The binder covered a patch of strands and loops on ThiS, a thiamine biosynthesis protein from Streptomycetaceae. The strands offered a nonpolar surface of alanines, valines and a leucine, bordered by a serine-glycine loop, a glutamate and an arginine.

Target sequence: MSASKTASTTGPMTVSVNGEPRQLPGGTTLDLLVAELTPARSGVAAAVNEQVVPRGQWPATPLDDGDRVEVLTAVQGG

The starting design was a 90-residue minibinder: SNSYSELFKKLAKLFKELMEERGGSKKDYTKMRLYFEALLDLEAEKEEVEEYIIEFNDDSIDVIIFFKTSDEDAIERIYKRVYEKLKKLQ

Its second helix lay across target V44 to A47 and L72, reaching target E50 and V52 toward one end and target S42, G43 and R55 toward the other. Each variant was made from the best design so far, called the parent, and compared with it. All structures and effects on binding were computed rather than measured, and may be mistaken.

L34I gave a large predicted loss. Binder L34 had rested in the middle of the patch, against target A45, A46, A47, V52 and L72, whereas the variant could not be placed reliably on the target. Isoleucine is just as large but branches nearer the backbone, so shape probably mattered here.

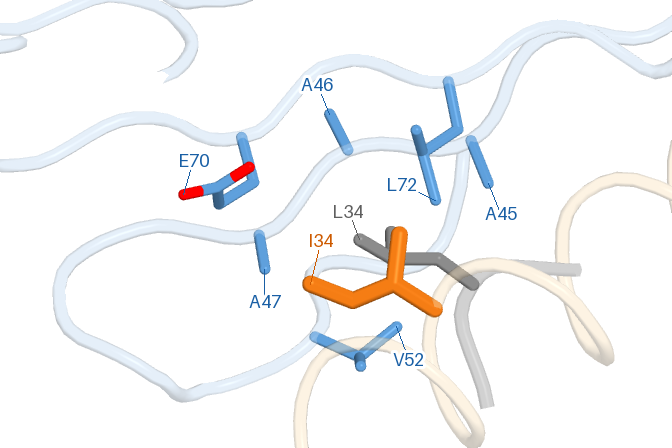
L34I is shown with target A45, A46, A47, V52, E70 and L72, the old side chain in gray, the new in orange and the target residues in blue. In every panel, a dashed line is a polar contact in that particular model; the text counts only contacts that most of the models share.

With F67M, in the binder's second strand, the modelled interface improved, and the edit was kept. Neither side chain made lasting contact with the target, and binder R33 lost its packing against target V52. The contacts did not explain the gain.

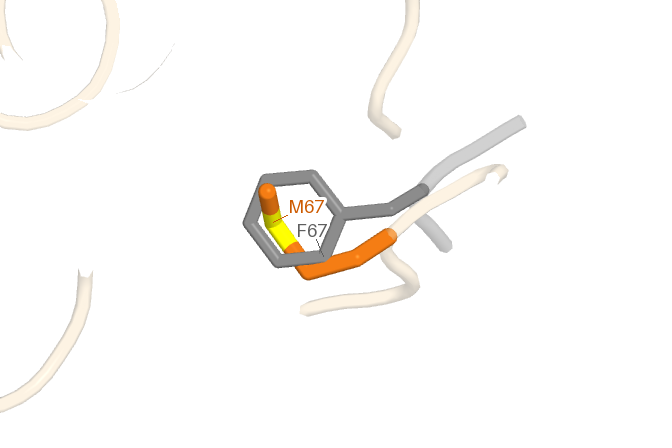
F67M is shown with no target residue near enough to draw.

Combining T30V, E43F and I54V made the modelled interface deteriorate sharply. Binder T30 had hydrogen-bonded to the backbone of target E50, while binder E43 and I54 had no stable target contacts. No dependable binding arrangement emerged for the variant. Valine lacks threonine's hydroxyl, a plausible cost, but the three effects could not be separated.

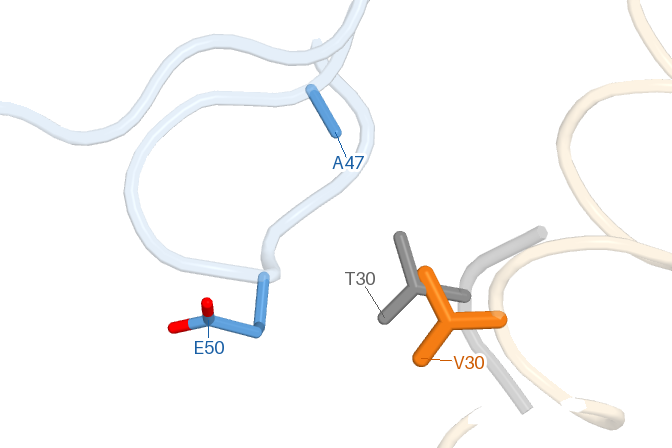
T30V is shown beside target A47 and E50.

E45D, farther along the binding helix, brought a predicted loss. Binder E45 had leaned on target S42, and aspartate did not maintain that contact. Since the charge was unchanged, the shorter reach was the likely cause.

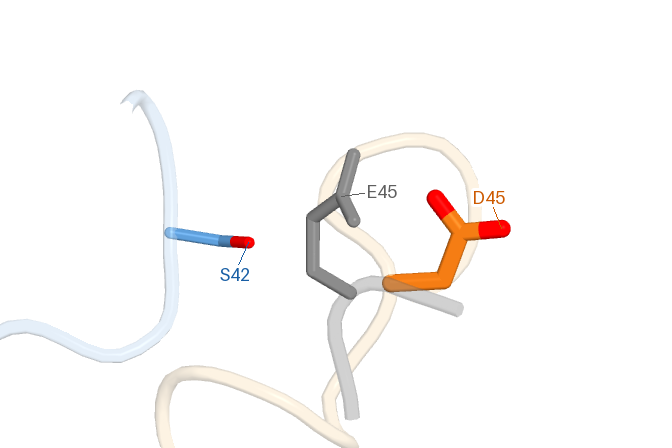
E45D is shown beside target S42.

A large predicted loss followed A38D. Binder A38 had fitted against target V44 and A74, and with aspartate the binder's placement became uncertain. A bigger, charged group was probably hard to bury in this nonpolar spot.

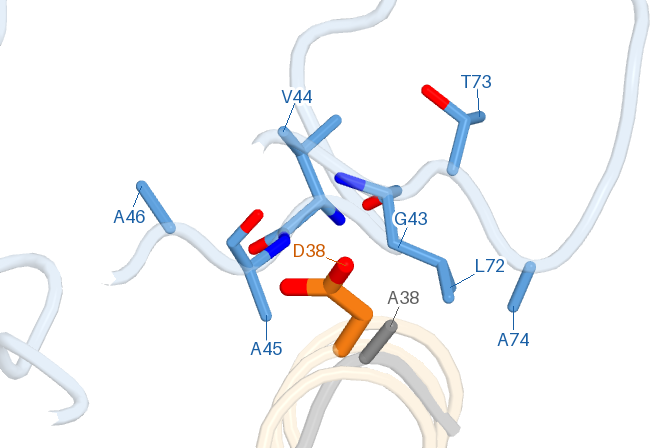
A38D is laid onto the parent's pose, with target G43, V44, A45, A46, L72, T73 and A74.

The modelled interface deteriorated greatly with L34A. The parent's leucine had touched target A45, A46, A47, V52, E70 and L72, but the alanine variant yielded no trustworthy complex. Together with L34I, this suggested that the site needed both the bulk and the shape of leucine.

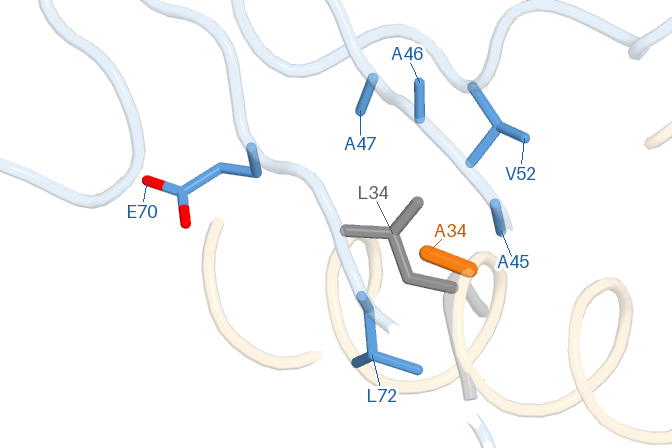
L34A is shown with target A45, A46, A47, V52, E70 and L72.

L42K produced a predicted gain and joined F67M in the parent. Like the leucine before it, binder K42 lay against target G43, and it added a hydrogen bond to target S42. A flexible chain with a polar tip may have suited this loop at the rim of the patch.

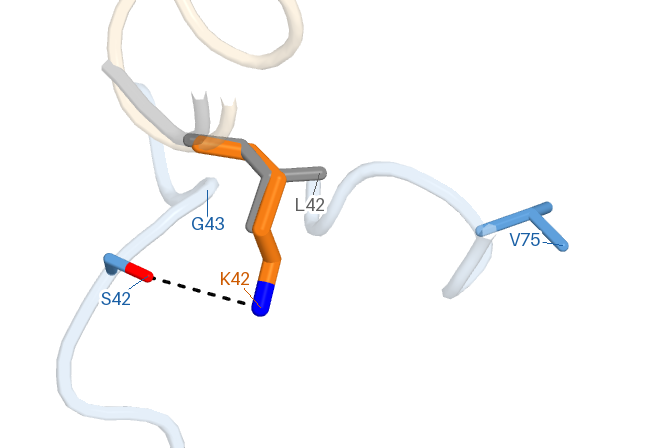
L42K is shown with target S42, G43 and V75.

T30N led to a large predicted loss. Where binder T30 had packed against target E50 and hydrogen-bonded to its backbone, asparagine only grazed it. Polarity alone seemed insufficient, perhaps because the bond depended on where threonine held its hydroxyl.

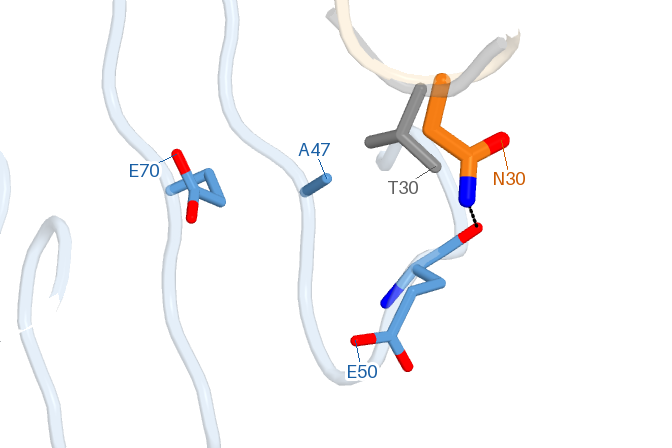
T30N is shown with target A47, E50 and E70.

After D41H, the modelled interface deteriorated markedly. Binder D41 had packed against target S42 and G43, hydrogen-bonded to the backbone of G43 and V44, and formed a salt bridge with target R55. Histidine touched target S42 and R55 and kept the G43 bond, but lost the V44 bond and the salt bridge. Binder E45 also lost a hydrogen bond to target S42, while binder K42 gained contact with target Q76. A bulky, mostly neutral ring was apparently a poor substitute for a compact carboxylate.

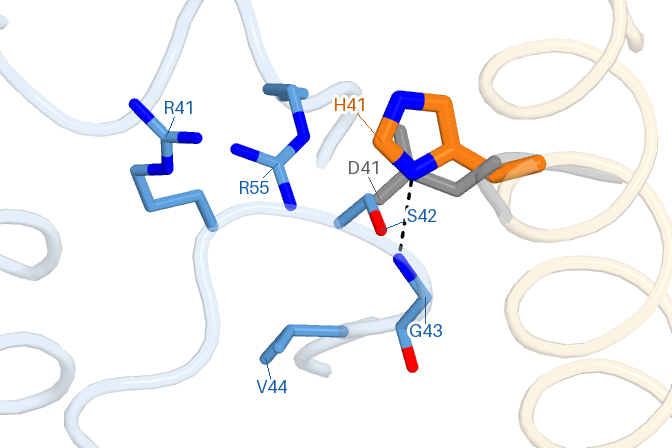
D41H is shown with target R41, S42, G43, V44 and R55.

K31R, E37Y and Y52W together improved the modelled interface, and all three were carried forward. Binder E37 had touched only target A45, whereas tyrosine also covered target V52 and P54 and hydrogen-bonded to the backbone of R55. Binder K31 had brushed target E70 and L72, arginine brushed just L72, and binder position 52 had no lasting target contact either way. The tyrosine, with a ring for the nonpolar surface and a hydroxyl for the backbone, was the likeliest contributor, though it was not tested alone.

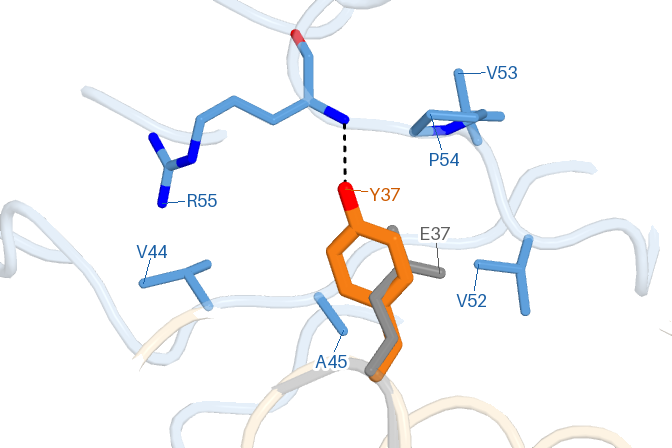
E37Y is shown with target V44, A45, V52, V53, P54 and R55.

E6K, F8R and K42L left predicted binding essentially unchanged, and the parent was retained. The two positions in the binder's first helix had no stable target contact before or after. Leucine at binder position 42 kept lysine's contact with target G43 and added V75. Lysine's earlier advantage may have depended on its surroundings, or the other edits may have offset its removal.

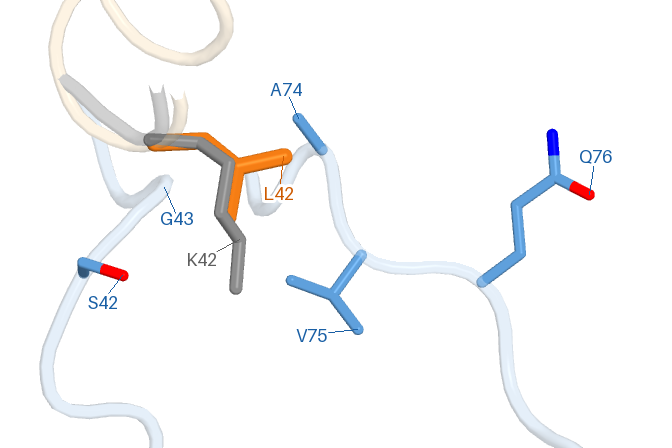
K42L is shown with target S42, G43, A74, V75 and Q76.

F56W, in the binder's first strand, resulted in a predicted loss. Both rings rested on target V52, so the contacts offered no clear explanation, although the larger one may have fitted less comfortably.

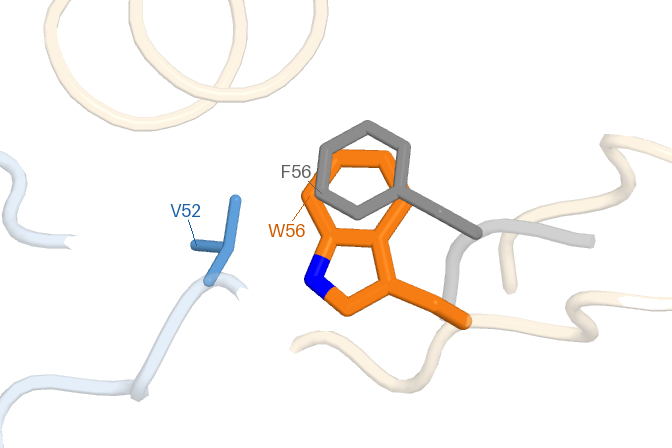
F56W is shown beside target V52.

For D41V, the predicted loss was large. Valine kept none of aspartate's contacts with target S42, G43, V44 and R55, and binder Y37 lost its hydrogen bond to the backbone of target R55. As with histidine, the result pointed to a need for a small acid that could both accept backbone hydrogen bonds and pair with the arginine.

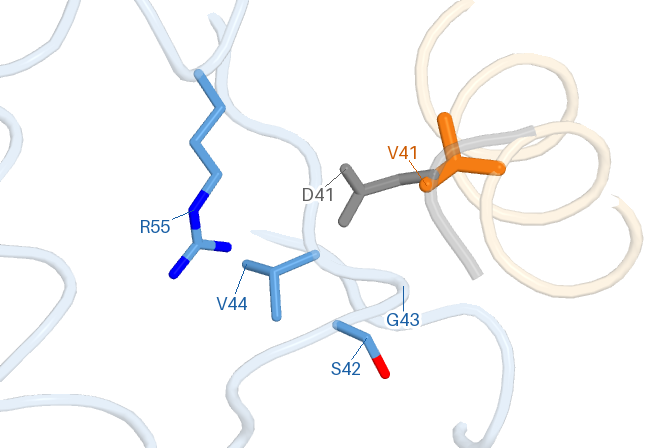
D41V is shown with target S42, G43, V44 and R55.

A variant carrying E45D, E76A and K80R showed a steep deterioration of the modelled interface. Binder position 45 lost its hydrogen bond and packing with target S42, while the two third-helix positions had no lasting target contact in either form. A new salt bridge from binder R31 to target E70 and new packing of binder Y35 and L39 on target A74 did not compensate. E45D was a suspect, given its earlier result, but this variant did not isolate it.

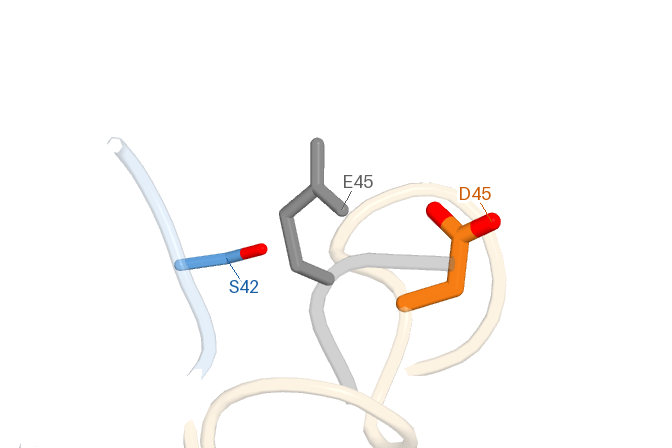
E45D is shown with target S42.

R33L caused a large predicted loss. Binder R33 had only skimmed target V52, whereas leucine packed against it, and binder R31 gained a salt bridge to target E70. These added contacts left the loss unexplained.

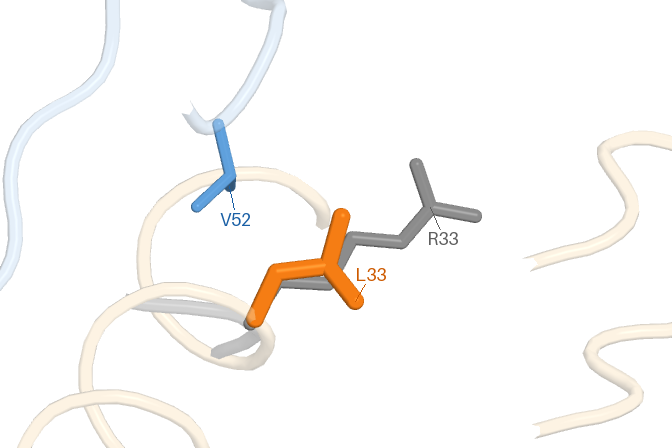
R33L is shown beside target V52.

Tried alone on the current parent, E45D gave a large predicted loss. The hydrogen bond and packing with target S42 disappeared again. Binder Y37 also lost its contact with target A45 and its bond to the R55 backbone, binder F56 left target V52, and binder K46 came close to the like charge of target R55. Shortening one side chain appeared to unsettle much of the interface.

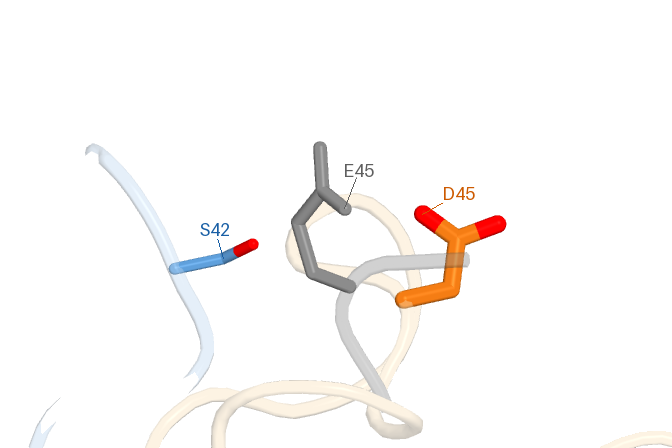
E45D is shown next to target S42.

With Y35F, Y37E and E45D, the modelled interface deteriorated severely. Binder position 35 still rested on target L72. Glutamate at binder position 37 kept target A45 and V52 but lost P54 and the R55 backbone bond, and binder D45 no longer held target S42. Binder F56 again left target V52, and binder K46 approached target R55. Because E45D alone had produced a large predicted loss, the cost of the other two edits remained unknown.

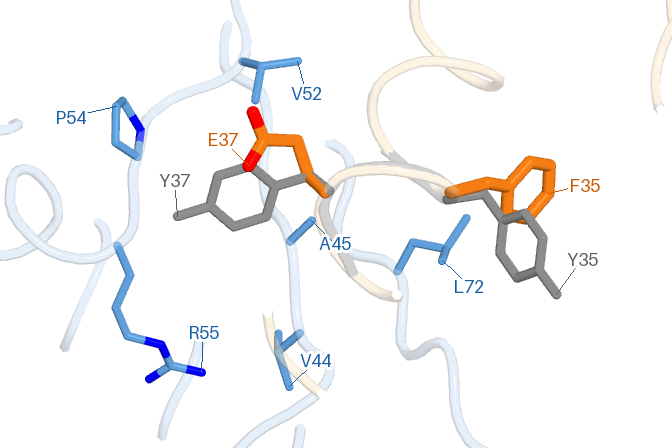
Y37E and Y35F are shown with target V44, A45, V52, P54, R55 and L72.

The best design overall carried K31R, E37Y, L42K, Y52W and F67M: SNSYSELFKKLAKLFKELMEERGGSKKDYTRMRLYFYALLDKEAEKEEVEEWIIEFNDDSIDVIIFMKTSDEDAIERIYKRVYEKLKKLQ

It showed a large predicted gain over the starting design, and its interface was modelled with confidence.

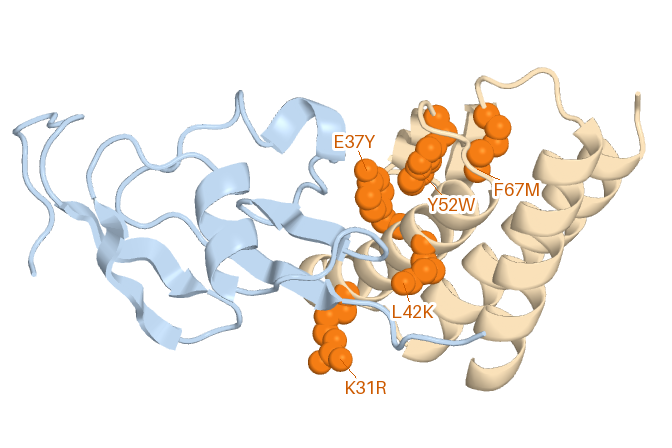
The final complex is shown with the target in pale blue, the binder in pale orange and the side chains that differ from the start as orange spheres.

Against this target, the predictions favored a helix with a nonpolar center and precisely placed polar groups on either side. The center was binder L34 on the target's alanine-rich strand and a small A38 beside target A74. The polar anchors were binder T30 at target E50, binder D41 at the target's G43 and V44 backbone and R55, and binder E45, long enough to reach target S42. Binder Y37 probably helped by covering target V52 and P54, and binder position 56 did better with phenylalanine than tryptophan. Lysine's advantage at binder position 42 was less certain.

The predictions disfavored shrinking or rebranching binder L34, putting an acid at A38, replacing the carboxylate of D41, shortening E45, and exchanging T30 for asparagine or R33 for leucine. Neither chemical similarity nor an added contact was enough to make an edit safe.